Designing a helical minibinder against the protease Prp

A tyrosine on a target helix marked the binding site, amid hydrophobic side chains, two glycines and several polar residues. The target was the ribosomal processing cysteine protease Prp from Oscillospiraceae, and the binder was an 85-residue miniprotein. All structures and outcomes described here were predicted by computation, and none was measured.

Target sequence: MIHAEFEKIHNRFCAVRIHGHAEFADAGQDIVCSAVSSAVQYATLLITEIFHEKDEESAEGNFISVRLCTPEKGHSAGVLKGLCQHLQLISEDYPNTIEIIITEV

Starting binder: SEDEEESEEEILEAIRKVHKAFAKVLKENPGDKEALLEALREQKEEIKDLPKEVQKLVLSAMIHQVDAAFGIEFTEEEIEEILSI

At the start, the binder's first helix laid His19, Phe22, Ala23 and Lys27 along the target stretch from Ser38 to Ile50, which included that tyrosine, Tyr42. Its third helix reached Tyr42 as well as the target stretch from Val79 to Tyr94. Each mutant was made from the best design so far, called the parent, and compared with it.

1. The mutant I15L, A69K was inferior by the score. In the parent, binder Ile15 had grazed target Ser38, and binder Ala69 had rested against target Val79. The mutant could not be placed reliably, so its contacts were unknown. A charged lysine may have suited that valine poorly, but neither mutation was tested alone.

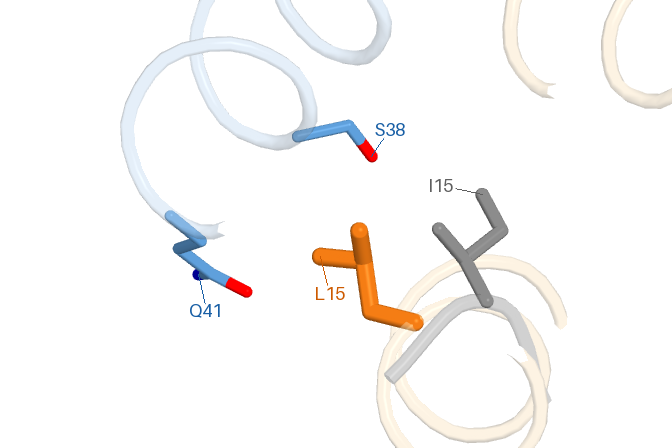
I15L overlaid on the parent's pose near target Ser38 and Gln41, with the old side chain gray, the new one orange and target residues blue. Each close-up shows one of several predicted models, with close polar atoms joined by dashes; some don't hold up in repeat predictions, and the text doesn't count them.

2. With H19L, Q65S and A68T, predicted affinity fell. Binder Gln65 had hydrogen-bonded to the backbone of target Ala39 and nestled among Tyr42, Gly82, Leu83 and His86. Binder His19 had met target Ser38 and Tyr42, while binder Ala68 had skimmed target Gly78, Gly82 and Gln85. No trustworthy complex emerged, though shortening the well-connected glutamine was one plausible cause.

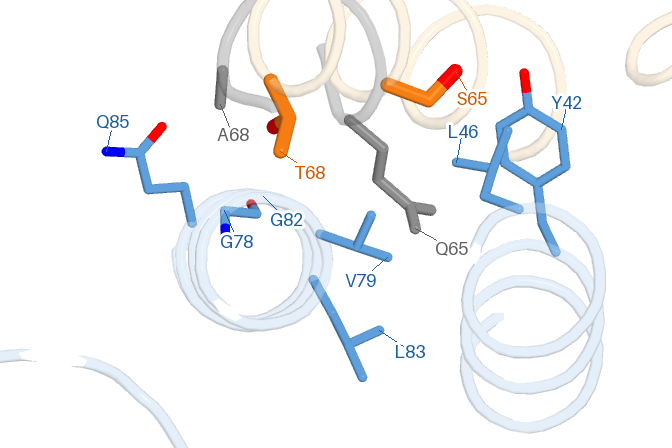
Q65S and A68T overlaid on the parent's pose, among target residues including Tyr42, Gly78 and Gly82.

3. A23G, H64Q and A68G brought a large predicted gain, and this mutant became the parent. Where binder His64 had leaned on target Leu89, Gln64 lay against target Gln85, His86 and Leu89 and hydrogen-bonded to Gln85. Binder Gly23 only brushed target Leu46 and Ile50, replacing alanine's firmer contact with Leu45 and Ile50, and binder Gly68 stayed lightly against the target glycines. Elsewhere, binder Leu26 reached target Phe51, and binder Lys27 gained hydrogen bonds to target His52 and the Ile50 backbone, although some packing against target Ser38, Tyr42 and Tyr94 was lost. Removing two methyl groups may have let the helices settle closer, but the credit belonged to the set.

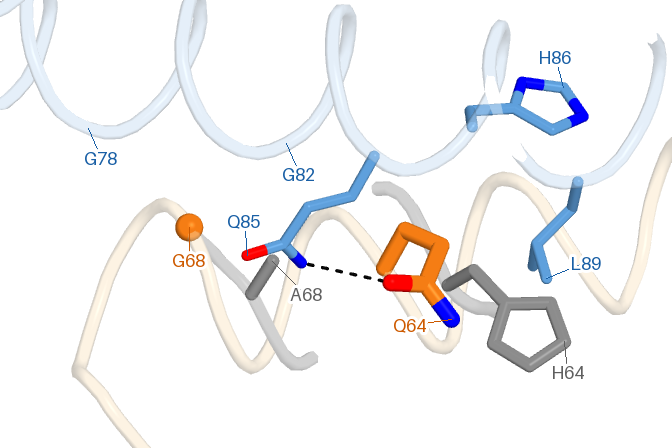
H64Q and A68G beside target Gly78, Gly82, Gln85, His86 and Leu89.

4. Predicted affinity fell sharply with E53F, S60N and G68S. Each replaced a faint contact with a firmer one: binder Phe53 met target Ile31, binder Asn60 met target Leu89, and binder Ser68 touched target Lys81 and hydrogen-bonded to the backbone of Gly78 and Gly82. However, binder Leu26, Lys27 and Leu57 lost their respective contacts with target Leu46, His52 and Ile90. The local additions may have disturbed the wider fit.

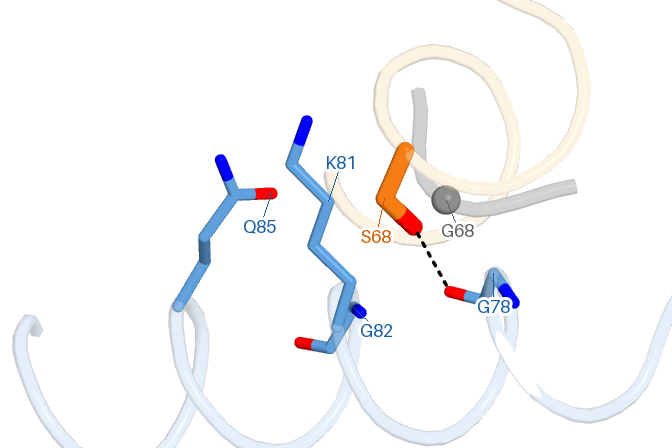
G68S with target Gly78, Lys81, Gly82 and Gln85.

5. K20R with E28K was far inferior by the score. Binder Arg20 kept the lysine's contact with target Leu45 and added a salt bridge to Glu49, while binder position 28 made no lasting contact in either form. Meanwhile, binder Leu26 left target Leu46, and binder Leu57 lost its backbone hydrogen bond to target His86 and its contact with Ile90. A new salt bridge was thus no guarantee of improvement.

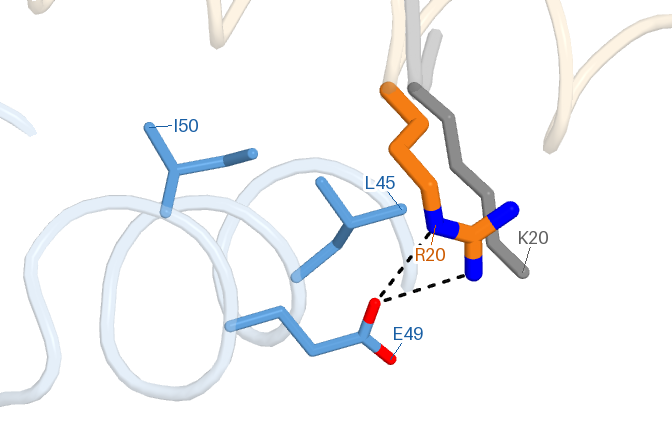
K20R near target Leu45, Glu49 and Ile50.

6. Q64M and F70S gave a large predicted loss. The mutant's position on the target was uncertain, leaving only the old contacts as a guide. Methionine lacked the amide with which binder Gln64 had bonded to target Gln85, and serine lacked the ring that binder Phe70 had set against target His75. Either could have mattered.

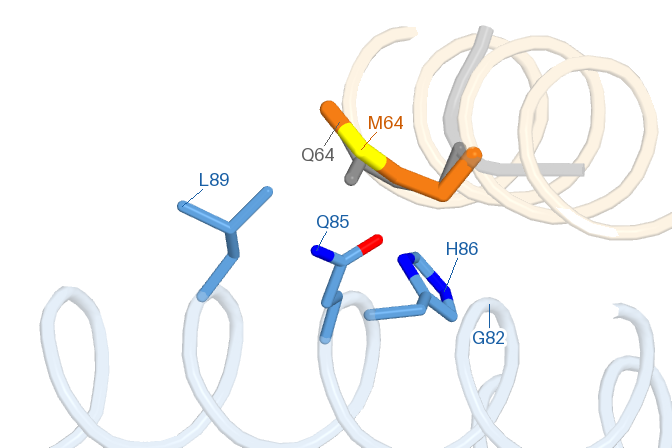
Q64M facing target Gly82, Gln85, His86 and Leu89.

7. With G23S, E53F and Q64E, predicted affinity fell steeply, and no dependable binding arrangement was found. Binder Gly23 had sat lightly by target Leu46 and Ile50, and binder Glu53 by target Tyr94. Glutamate kept the shape of binder Gln64 but put a charge where the neutral amide had met target Gln85, a possible cost that could not be separated from the other mutations.

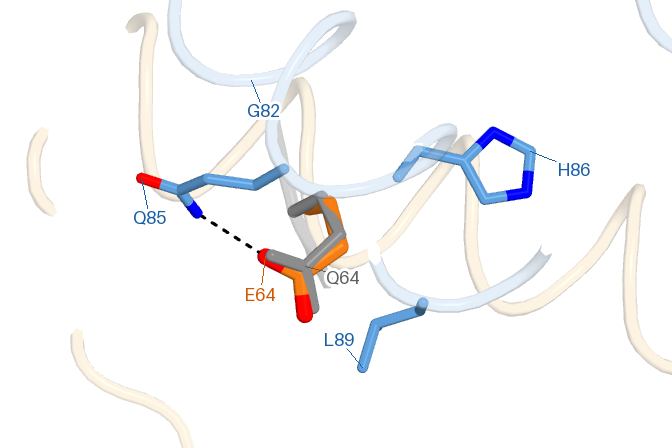
Q64E alongside target Gly82, Gln85, His86 and Leu89.

8. The mutant A69I, F70Y was superior by the score and became the parent. Binder Ala69 had by now been resting on target Phe51, and Ile69 extended this contact to target His75 and Val79. Binder Tyr70 only grazed target Phe51 and His75, where phenylalanine had pressed on His75, and binder Leu26 lost target Phe51. Better filling of a largely hydrophobic patch by isoleucine was a reasonable explanation, although the two mutations were not separated.

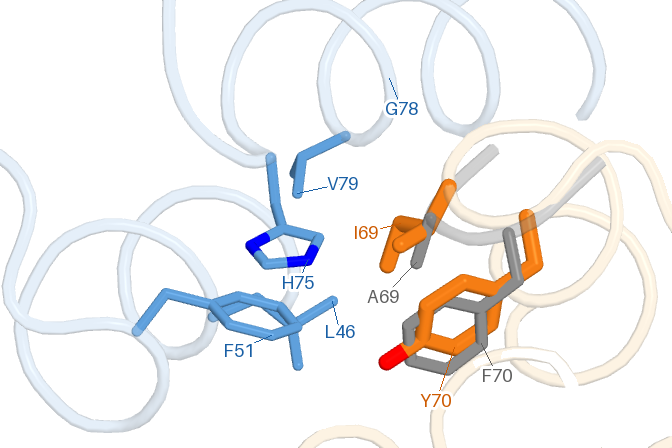
A69I and F70Y among target Leu46, Phe51, His75, Gly78 and Val79.

9. K24M and A61S left predicted affinity about level and were not kept. Binder Met24 sat more firmly on target Ile50 than lysine had, and binder Ser61 retained alanine's contacts with target Tyr42 and His86. The hydrogen bond from binder Lys27 to target His52 disappeared, perhaps offsetting the added packing.

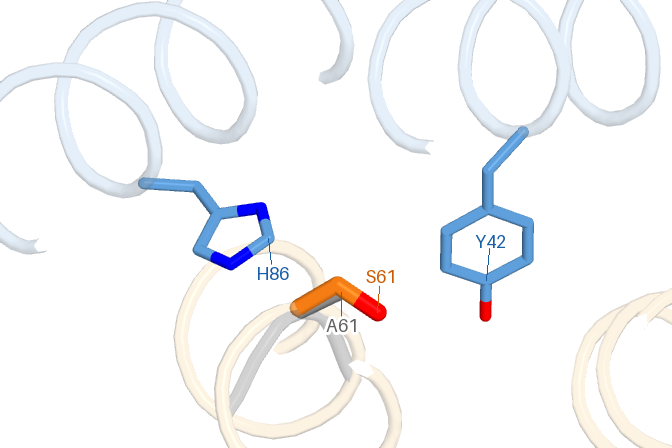
A61S beside target Tyr42 and His86.

10. L26M with A61S was comparable by the score, so the parent stayed. Binder Met26 met target Leu46 as leucine had, suggesting that a flexible hydrophobic chain could stand in, and binder Ser61 again met target Tyr42 and His86. Contacts from binder Lys27 to target His52 and from binder Leu57 to target Ile90 lapsed at little apparent cost.

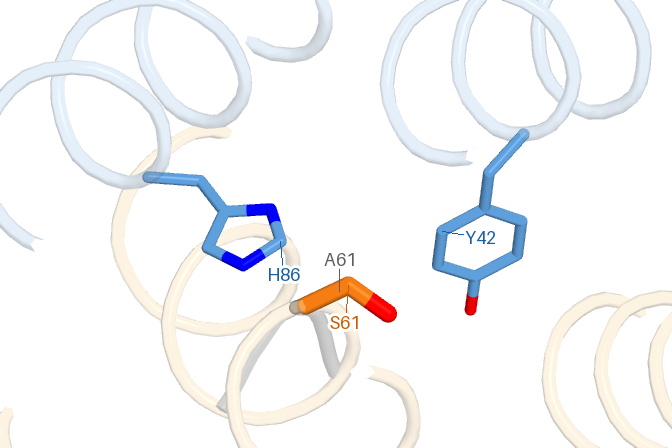
A61S with target Tyr42 and His86.

11. L26K with A61S produced a large predicted loss, and the binder could not be positioned with confidence. This mutant differed from the previous one only at binder position 26, which singled out the lysine. Leucine and methionine had both lain against target Leu46, so the likely penalty was a charge in hydrophobic surroundings.

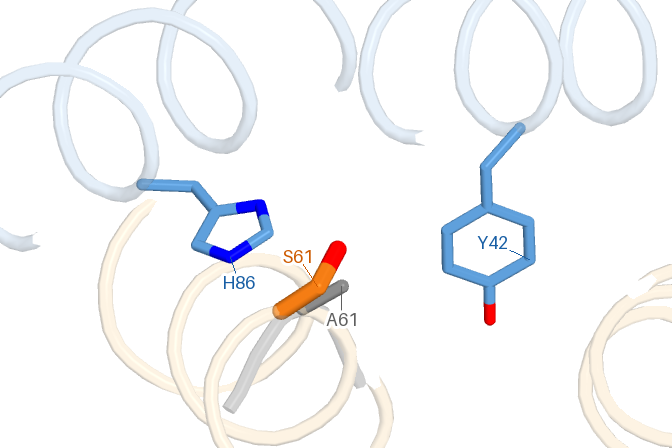
A61S overlaid on the parent's pose, near target Tyr42 and His86.

12. L26F and Y70H proved far inferior by the score. Binder Phe26, although larger than leucine, made only glancing contact with target Leu46. Binder His70 gave up tyrosine's light touch on target Phe51 and His75. A rigid ring may have fitted position 26 less well than an aliphatic chain, but the histidine could have shared the blame.

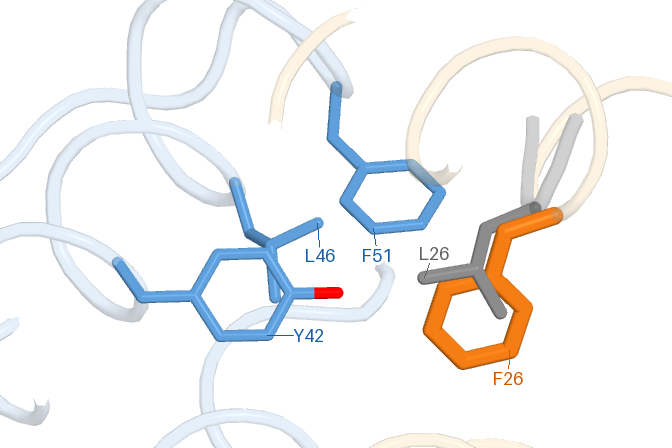
L26F near target Tyr42, Leu46 and Phe51.

13. L57E and S60M yielded no clear predicted gain or loss and were dropped. Binder Glu57 kept leucine's contact with target Ala35 but lost Ile90, and binder Lys27 lost its bond to target His52. Binder Met60 lay across target His86 and Leu89, where serine had scarcely reached His86. These effects may have cancelled.

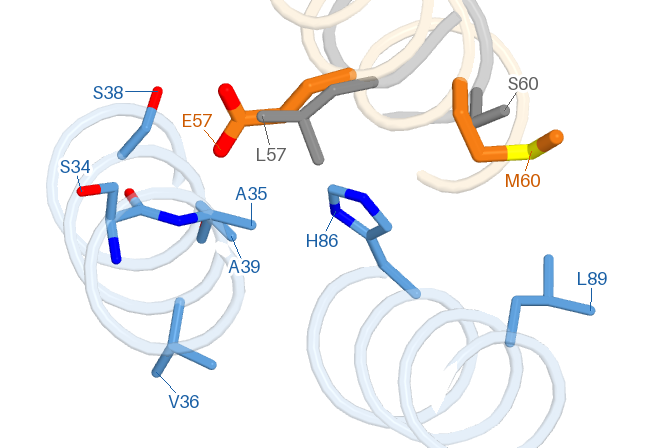
L57E and S60M among target residues including Ala35, His86 and Leu89.

14. With L57Y and I69H, predicted affinity fell greatly, and the complex was too uncertain to interpret. Binder Leu57 had covered target Ala35 and Ile90, and binder Ile69 had occupied the patch around target Phe51 and Val79. Rigid, more polar rings may have suited one or both surfaces poorly.

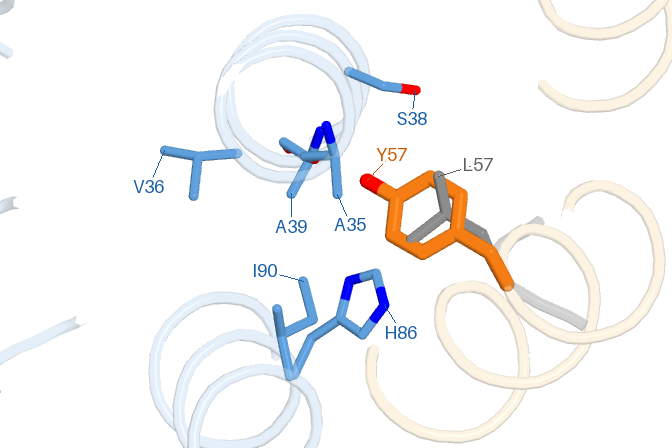
L57Y overlaid on the parent's pose, with target residues including Ala35, His86 and Ile90.

15. The mutant K27F, Q64N, Y70H showed a predicted loss. Binder Phe27 still lay against target Ile50 and Phe51 but lacked lysine's hydrogen bonds. The shorter binder Asn64 kept the bond to target Gln85 while exchanging Leu89 for Gly82, and binder His70 merely brushed target His75. A new contact between binder Leu57 and target Ile31 apparently did not compensate.

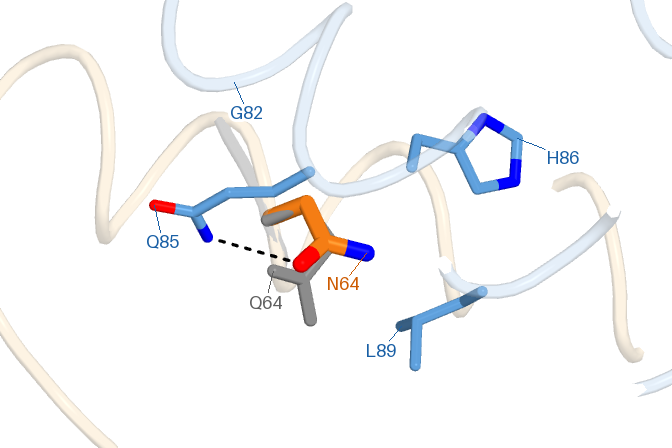
Q64N beside target Gly82, Gln85, His86 and Leu89.

16. I15V with H19W roughly tied the parent by the score and was not adopted. Binder Trp19 spread over target Ser38, Gln41, Tyr42 and Leu45, whereas histidine had rested on Tyr42, and binder Val15 lost isoleucine's faint contact with target Ser38. Binder Leu26 shifted from target Leu46 to Phe51, and binder Leu57 left target Ile90. The larger ring seemed to be accommodated without net benefit.

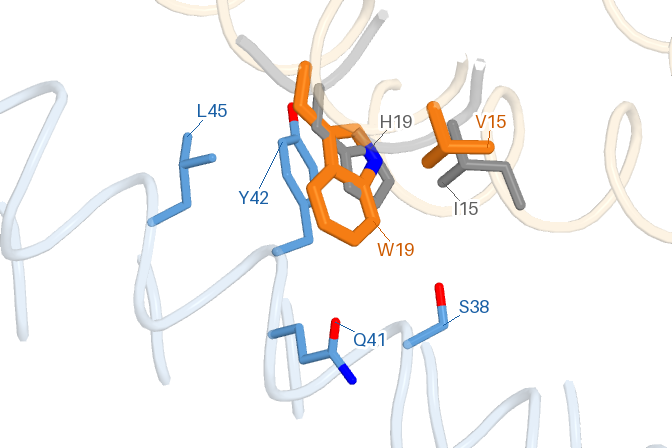
H19W and I15V with target Ser38, Gln41, Tyr42 and Leu45.

The best design was mutant 8, carrying A23G, H64Q, A68G, A69I and F70Y. It was far superior to the start by the score, and its interface was predicted with confidence.

Final binder: SEDEEESEEEILEAIRKVHKAFGKVLKENPGDKEALLEALREQKEEIKDLPKEVQKLVLSAMIQQVDGIYGIEFTEEEIEEILSI

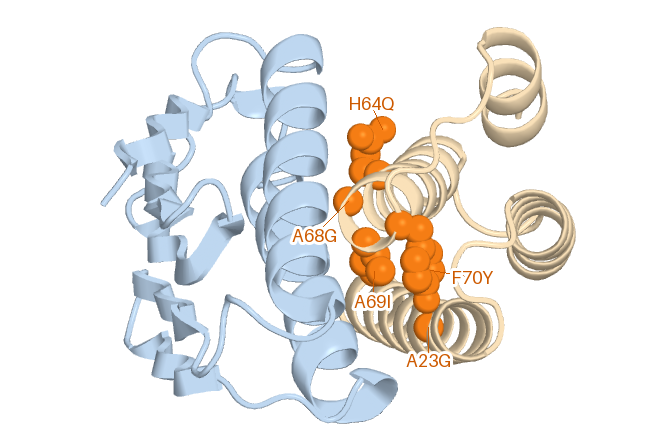
The whole final complex, with the target pale blue, the binder pale orange and side chains that differ from the start as orange spheres.

The predictions favored two closely fitted binder helices around target Tyr42, which was contacted by binder His19, Ala61, Met62 and Gln65. On the binder's third helix, they favored glutamine at 65 to span the target helices, a long neutral amide at 64 to reach target Gln85 and Leu89, and hydrophobic isoleucine at 69 against target Phe51, His75 and Val79. On its first helix, they favored leucine or methionine at 26 against target Leu46, and a hydrogen-bonding lysine at 27 by the target Ile50 backbone. Glycine appeared to suit binder positions 23 and 68, while serine at 61 and tryptophan at 19 were tolerated.

Most of these preferences rested on combined mutations. The clearest thing to avoid was lysine at binder position 26, with less direct evidence against lysine or histidine at 69, serine or histidine at 70, and serine or threonine at 68. Overall, the predictions favored keeping both helices seated across the site over simply adding contacts at one spot.